The surface this antibody covers on S-adenosyl-L-homocysteine hydrolase from Arenibacterium arenosum takes in the N-terminus, a helix bearing aromatic and acidic side chains, and neighbouring strands and loops. The binder is an Fv, with residues numbered sequentially along each chain rather than by an antibody scheme. The structures and binding outcomes here are all computed predictions, not measurements.

Target sequence: MVCMPQYELDAALVDWYGERALPGQDGDPTTVWVSPETGTWSVVRYRADGNGCVIASGEDWNKAATRPEVVAALSD

Starting design: VH: EVKLVESGEGLVKPGGSLKLSCAASGFTFSIYRMSWVRQTPEKRLDWVAYISFGGGKTYYADTVKGRFTISRDNARNTLYLQMSSLKSEDTAMYYCTRFGLRITEARLDVWGTGTTVTVSS VL: DIVMTQSQKFMSTSVGDRVSVTCKASQNVYQLLAWYQQKSGQSPKVVIYSITNRASGVPDRFTGSGSGTDFTLTISNVQSEDLAEYFCHQLYSKPLTFGGGTKLEIK

Computed backbone of the complex, before any changes:
Amino acid sequence: MVCMPQYELDAALVDWYGERALPGQDGDPTTVWVSPETGTWSVVRYRADGNGCVIASGEDWNKAATRPEVVAALSD
Amino acid sequence: EVKLVESGEGLVKPGGSLKLSCAASGFTFSIYRMSWVRQTPEKRLDWVAYISFGGGKTYYADTVKGRFTISRDNARNTLYLQMSSLKSEDTAMYYCTRFGLRITEARLDVWGTGTTVTVSS
Amino acid sequence: DIVMTQSQKFMSTSVGDRVSVTCKASQNVYQLLAWYQQKSGQSPKVVIYSITNRASGVPDRFTGSGSGTDFTLTISNVQSEDLAEYFCHQLYSKPLTFGGGTKLEIK
Repeated sequence: MVCMPQYELDAALVDWYGERALPGQDGDPTTVWVSPETGTWSVVRYRADGNGCVIASGEDWNKAATRPEVVAALSD
Repeated sequence: EVKLVESGEGLVKPGGSLKLSCAASGFTFSIYRMSWVRQTPEKRLDWVAYISFGGGKTYYADTVKGRFTISRDNARNTLYLQMSSLKSEDTAMYYCTRFGLRITEARLDVWGTGTTVTVSS
Repeated sequence: DIVMTQSQKFMSTSVGDRVSVTCKASQNVYQLLAWYQQKSGQSPKVVIYSITNRASGVPDRFTGSGSGTDFTLTISNVQSEDLAEYFCHQLYSKPLTFGGGTKLEIK
């Protein structure tokens, strides 16, 4: 599980991986990041200690968003 | 079969120029970030240059900045390295490399066969 | 620049033994660490990524461990085909630096 300070994780997702947080996730236990260019995605949990952890990731977000294992990760 | 094949090897005098090519096949080239990595005669691996999947963002090692230009042609599935003002310390085997797509898979997951650049008087 | 140090340049072992190759980063690279194997006359290939994950096709006798700044590649039950040079690599901060390599010799 990849974990680092949340500002560094967010910057890496944007800068290196081209992923952007989907809108409308304020207050959710997790944040979904998606690259419109590659279709890759990451589900991030932000901890009280200031770290963000990628708890799930994959390819082809449009197909993946309906799979049970992705839905379970978003609910956790 | 996923493949990367470099070409453009050469023996060049100091101050000269050379352009390397890397032909990609077996995968969707246009969505992968790519790099050039070189291996010196002493077997040290040096990261040389990086290019984003669309070509809009590049980075260079300080030792080559201003002398080397990385580029890509996504329509032709080809990565390039234009080298100029070559120095003897640029002598190495040059590898075309592909990044894994996700932060959870950060690695250079495909390496080419390599092409040799020799800079000598 | 983040310096990746492999203090052992050369290691000798026997078939069936357990060997550990170490790598130290000059600063925290989190989980963004990979190990590459390079056999004589070949290109490097990734064997471990994200510290502990085996790449496809890599035998389970290869394991990665460590955290933050201190990393270890362990080969249990060493086989003759494991004769190679091993490099660690950080993918956290540019320039994306490699360790100096550890050449493993099989007796």

At the outset, target W16 on the helix is surrounded by heavy R33 and Y50 and light K94 and L96, while heavy K57 pairs with target D15. CDR-H3 reaches from the helix to the strands around target T40 and S57, and CDR-L1 lies along target M1 to P5.

## Candidate 1: heavy K57Y/I103V

If heavy K57Y/I103V is applied to the starting design, predicted binding goes down sharply. Heavy K57 in CDR-H2 forms a salt bridge with target D15, and heavy I103 in CDR-H3 rests against target L13 and Y17. Tyrosine removes the charge and valine shortens the hydrophobic reach. Either could matter, but the candidate cannot be placed reliably on the target, so there are no new contacts to inspect. The starting design stays.

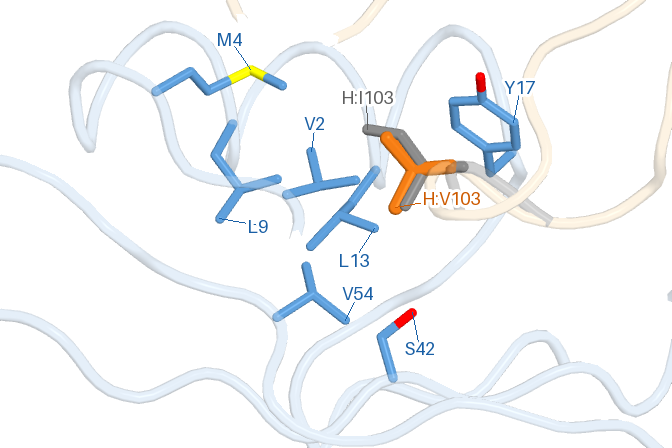
Heavy I103V near target L13, Y17 and V54, with the old side chain in gray, the new one in orange and target residues in blue. In every panel, a dashed line is a polar contact in that particular model; only those that persist from model to model count as bonds in the text.

## Candidate 2: heavy R102Y, light Y30F

When heavy R102Y and light Y30F are introduced, modelled binding is weakened. In CDR-H3, tyrosine covers target T40 and S57 to E59 as arginine does, but trades hydrogen bonds to the S57 backbone and side chain for one to E59. Light F30 in CDR-L1 keeps the packing against target M4 and P5. The lost bonds to target S57 are the likelier cost, though neither substitution is tested alone. Both are dropped.

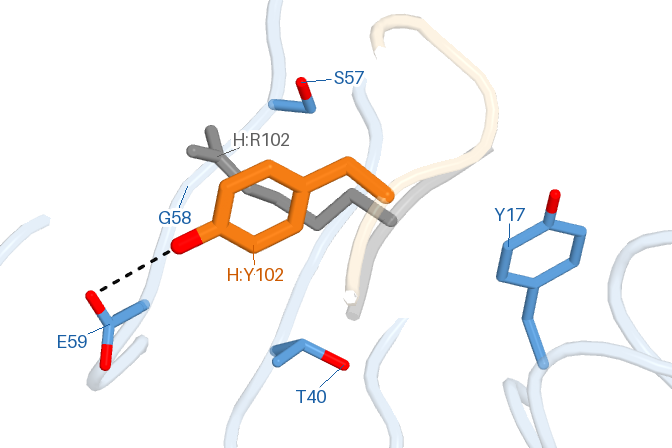
Heavy R102Y beside target T40, S57, G58 and E59.

## Candidate 3: heavy L101Q, light L96M

By the calculation, heavy L101Q with light L96M appears to be neutral. Glutamine in CDR-H3 takes over leucine's contact with target T40, and methionine in CDR-L3 remains a hydrophobic neighbour for target W16. Heavy Y50 gains a hydrogen bond to the target W16 backbone, with no net benefit. Both positions seem to tolerate a change that preserves their packing, and the starting design remains the best so far.

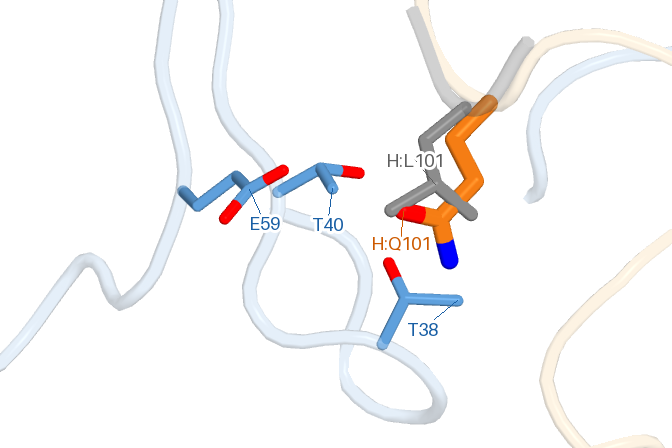
Heavy L101Q near target T38, T40 and E59.

## Candidate 4: heavy R33L, light Y30E

Heavy R33L with light Y30E seems to hurt predicted binding badly. Heavy R33 in CDR-H1 lies against target W16 and Y17 and hydrogen bonds to the W16 backbone, which a leucine side chain cannot do. Light Y30E puts a charge where a ring covers the nonpolar target M4 and P5, plausibly a poor match. No trustworthy bound structure emerges, so the cause stays uncertain, and neither substitution is kept.

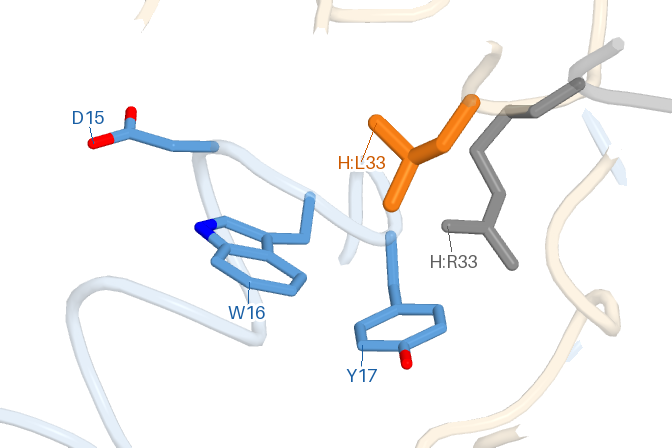
Heavy R33L alongside target D15, W16 and Y17.

## Candidate 5: heavy F53M, light L32Y

If heavy F53M and light L32Y are applied, binding is expected to fall steeply. Heavy F53 in CDR-H2 sits on target loop residues G18, E37 and T38, and light L32 in CDR-L1 touches target M4. Methionine gives up a flat ring, while tyrosine adds bulk that may crowd the target's N-terminal strand. The modelled complex is too uncertain to check either idea, and the starting design stands.

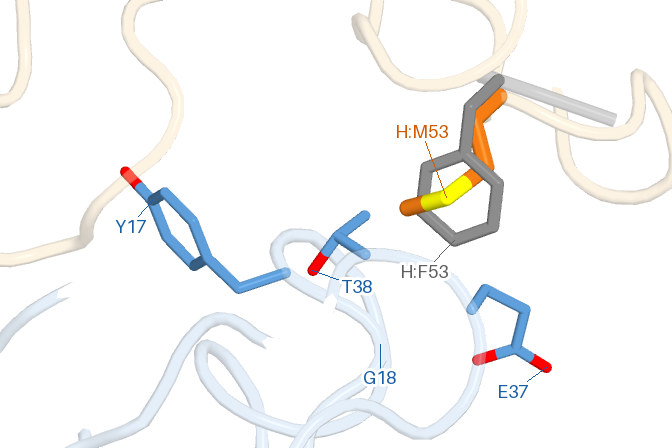
Heavy F53M among target Y17, G18, E37 and T38.

## Candidate 6: heavy L101R, light Y30W

When heavy L101R and light Y30W are introduced, predicted binding is greatly improved. Where leucine only touches target T40, heavy R101 also forms a salt bridge with target E59 and a hydrogen bond to the target T38 backbone. Its long stem and charged tip suit this acidic edge. Light W30 keeps target M4 and P5 and spreads its larger ring over C3 and N51.

Elsewhere, heavy Y50 gains a hydrogen bond to the target W16 backbone, and heavy F53 reaches target Y17. Both substitutions add contacts and their contributions cannot be separated. Together they become the best design so far.

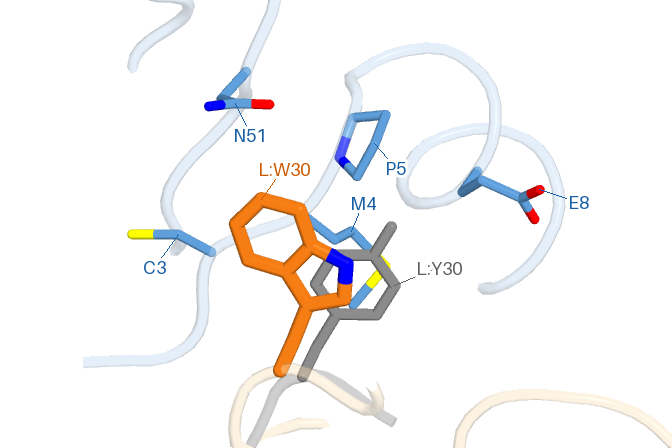
Light Y30W beside target C3, M4, P5 and N51.

## Candidate 7: heavy F53E/F99L

In the model, heavy F53E/F99L appears to boost binding. Heavy E53 keeps the contact with target T38 but gives up Y17. In CDR-H3, heavy F99 touches target W16, whereas L99 has no persistent partner. Heavy Y59 now settles against target W16, so the smaller side chains may let their neighbours repack, but the contacts do not really explain the gain. Both substitutions are carried forward.

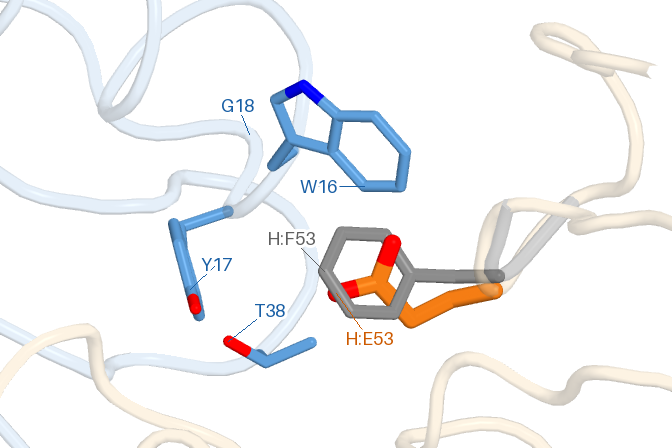
Heavy F53E near target Y17, G18 and T38.

## Candidate 8: heavy R33G/G54N

Heavy R33G/G54N seems to help computed binding. Glycine surrenders the arginine's contacts with target W16 and Y17, while heavy N54 in CDR-H2 hydrogen bonds to target E37 from a previously unengaged position. Around the helix, heavy Y50 now bonds to the target D15 backbone, heavy Y59 bonds to D15 too, and heavy L99 meets target W16. The heavy K57 salt bridge and the light K94 contact with target W16 are lost.

The arginine is evidently dispensable in this setting, so its removal alone may not account for candidate 4. This pair joins the best design so far.

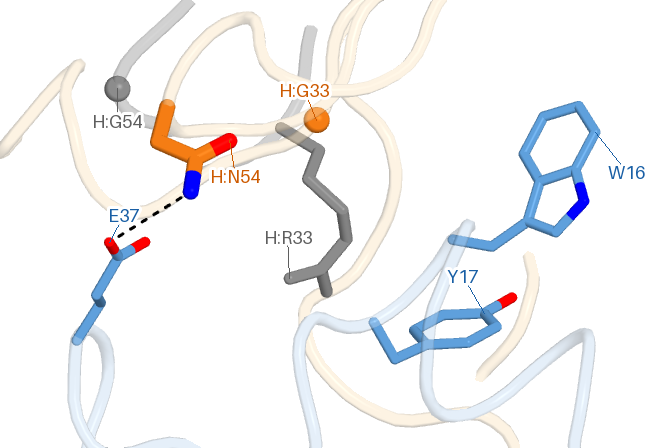
Heavy R33G/G54N with target W16, Y17 and E37.

## Candidate 9: heavy Y59T, light L96E

If heavy Y59T and light L96E are applied, predicted binding drops a long way. Threonine in CDR-H2 still touches target W16 but no longer reaches D15, and heavy Y50 loses its bond to the target D15 backbone. Light E96 gives up leucine's contact with target W16. Among other shifts, heavy E105 comes close to the like-charged target E59. A carboxylate in the hydrophobic surroundings of target W16 is a plausible cause, though it is not isolated. Neither substitution is retained.

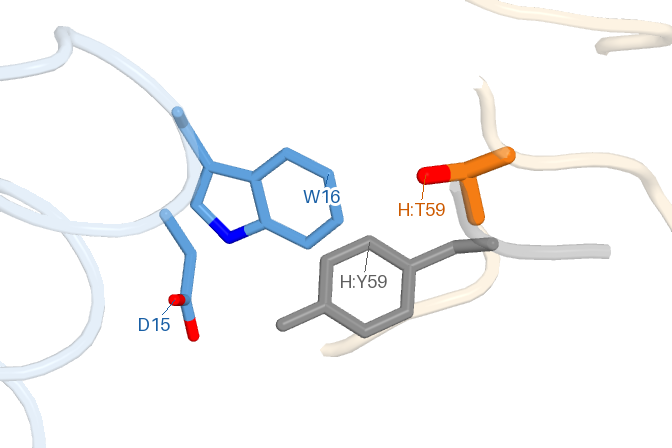
Heavy Y59T next to target D15 and W16.

## Candidate 10: heavy I103F, light Y92Q

When heavy I103F and light Y92Q enter the best design so far, modelled binding is severely weakened. Phenylalanine keeps isoleucine's contacts with target M4, L13 and Y17 and adds V2, L9, A12 and V54. In CDR-L3, glutamine replaces tyrosine's packing against target M4 and E8 with a hydrogen bond to E8. More contacts need not mean a better fit: the new ring may overfill this hydrophobic patch, the lost tyrosine may be costly, or both. The pair is discarded.

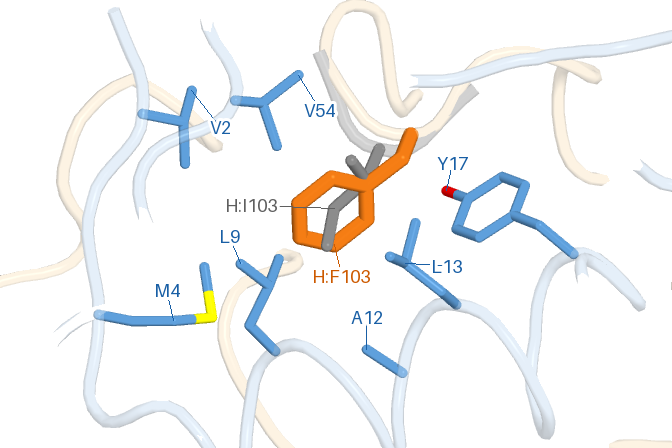
Heavy I103F among target V2, M4, L9, A12, L13, Y17 and V54.

## Candidate 11: heavy T104I, light Q31V

According to the prediction, heavy T104I with light Q31V appears to be neutral. Isoleucine in CDR-H3 still lies against target V2, V54 and S57 but cannot hydrogen bond to S57. Valine in CDR-L1 keeps target V2 while losing M1 and the bond to the C3 backbone. Added hydrophobic surface may offset the lost polar contacts, or those bonds may contribute little. The best design so far is unchanged.

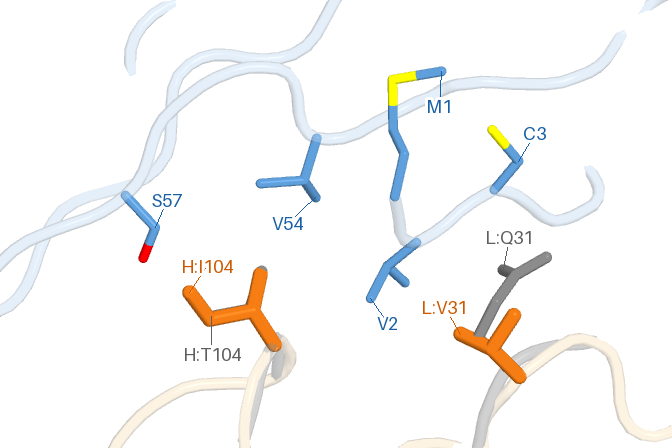
Heavy T104I and light Q31V with target M1, V2, C3, V54 and S57.

## Candidate 12: heavy Y59N, light Y92N

Heavy Y59N with light Y92N seems to hurt predicted binding. Heavy N59 loses target D15 and only grazes W16, while light N92 loses target M4 and scarcely reaches E8. Heavy K57 regains its salt bridge and light K94 returns to target W16, but heavy L99 and I103 each lose some packing. Asparagine is probably too short and polar to replace the ring at one or both sites, and neither substitution goes forward.

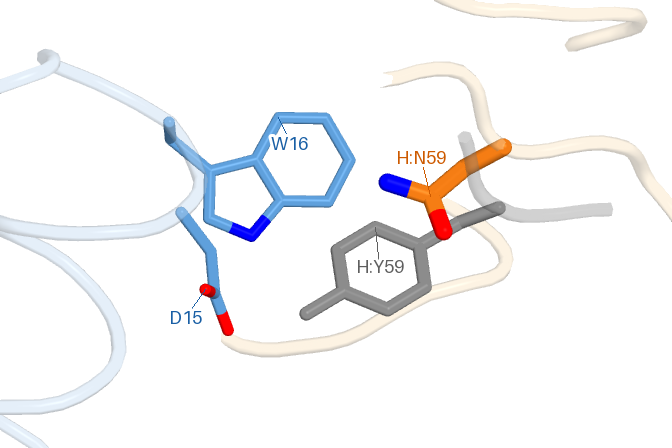
Heavy Y59N near target D15 and W16.

## Candidate 13: heavy K57R/Y59L

If heavy K57R/Y59L is applied, computed binding stays about flat. Arginine forms a salt bridge with target D15, which the lysine merely touches. Leucine gives up tyrosine's hydrogen bond and packing with target D15 but stays against W16, joined there by heavy W47. One hold on the aspartate may be replacing another, suggesting that tyrosine is replaceable when its jobs are covered. The best design so far keeps heavy K57 and Y59.

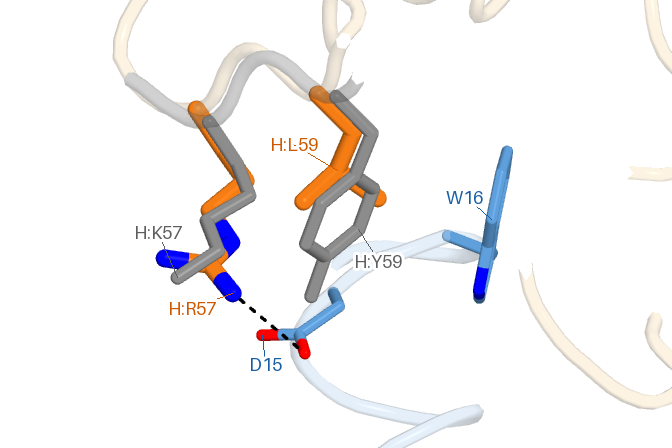
Heavy K57R/Y59L beside target D15 and W16.

## Candidate 14: heavy I31T/R101N

When heavy I31T/R101N is introduced, predicted binding is left essentially unchanged. Threonine in CDR-H1 touches target T38 as isoleucine does. Heavy N101 keeps target T40 and hydrogen bonds to E59, but loses the salt bridge and the bond to the target T38 backbone. Neighbouring heavy R102 now pairs with target E59, releasing its bond to the S57 backbone. That handover of the charge interaction may explain the tolerance. Neither substitution is adopted.

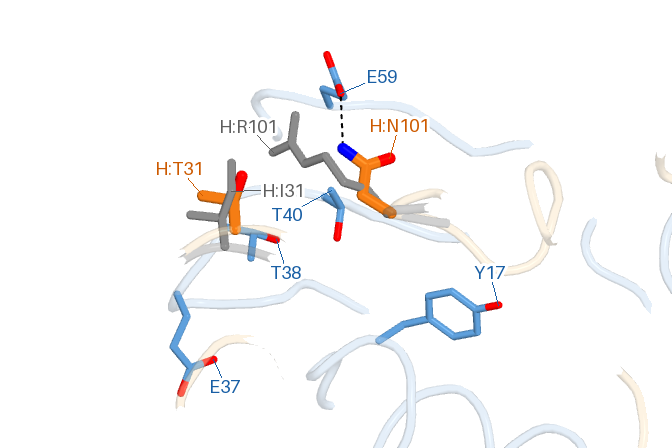
Heavy I31T/R101N near target T38, T40 and E59.

## Candidate 15: heavy Y50G, light L32Y

By the calculation, heavy Y50G with light L32Y appears to compromise binding severely. Glycine in CDR-H2 removes both the ring against target W16 and the hydrogen bonds to the backbone of target D15 and W16. Light Y32 keeps target M4 and adds V2. Losing heavy Y50 is the obvious suspect, but light L32Y also features in the steep predicted fall of candidate 5 and may share the blame. Both are set aside.

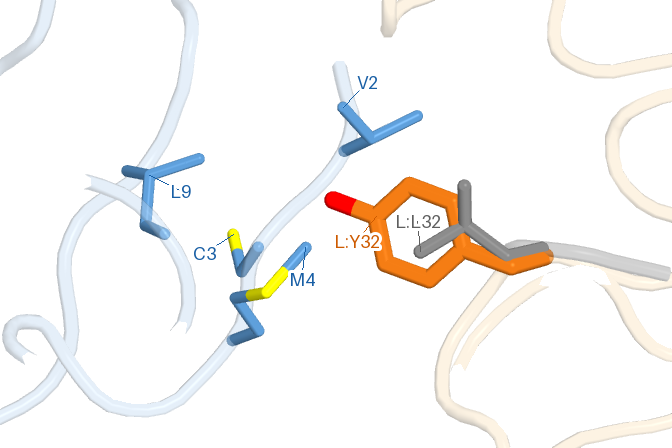
Light L32Y alongside target V2, C3, M4 and L9.

## The resulting design

The best design overall is candidate 8, which carries heavy R33G/F53E/G54N/F99L/L101R and light Y30W. It is predicted to bind far better than the starting design, and its interface is modelled with confidence.

Final sequence: VH: EVKLVESGEGLVKPGGSLKLSCAASGFTFSIYGMSWVRQTPEKRLDWVAYISENGGKTYYADTVKGRFTISRDNARNTLYLQMSSLKSEDTAMYYCTRLGRRITEARLDVWGTGTTVTVSS VL: DIVMTQSQKFMSTSVGDRVSVTCKASQNVWQLLAWYQQKSGQSPKVVIYSITNRASGVPDRFTGSGSGTDFTLTISNVQSEDLAEYFCHQLYSKPLTFGGGTKLEIK

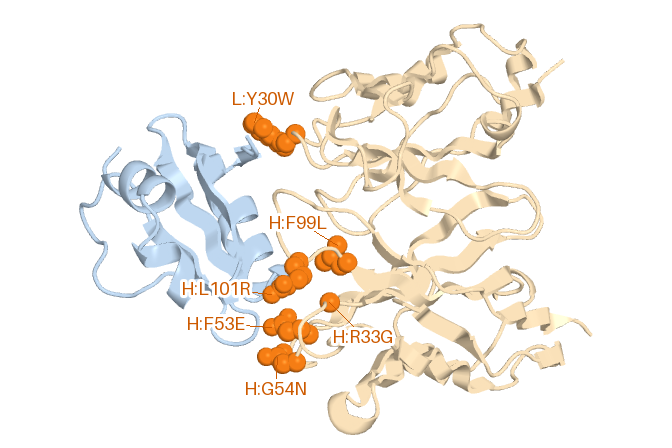
The whole final complex, with the target in pale blue, the binder in pale orange and side chains that differ from the start as orange spheres.

## What this target wants

Because substitutions come in pairs, the preferences of single positions are inferences. At the helix, the predictions favor aromatic and aliphatic side chains around target W16, supplied by heavy Y50, Y59 and L99 and light L96. They also favor a partner for target D15, whether a hydrogen bond from heavy 59 or a salt bridge from heavy 57.

Along the acidic edge, they favor arginine at heavy 102 against target S57, arginine or a polar residue at heavy 101 engaging target E59, and asparagine at heavy 54, alongside glycine at heavy 33, reaching target E37. Heavy E53 is accommodated despite lying near that same negative charge. Over the nonpolar surface, they favor isoleucine at heavy 103, a broad aromatic at light 30, leucine at light 32 and tyrosine at light 92. Heavy 31 and 104 and light 31 look more permissive.

The predictions argue against acidic residues at light 30 or 96, resizing heavy I103, enlarging light L32, and replacing the tyrosines at heavy 50, heavy 59 or light 92 with glycine or small polar side chains.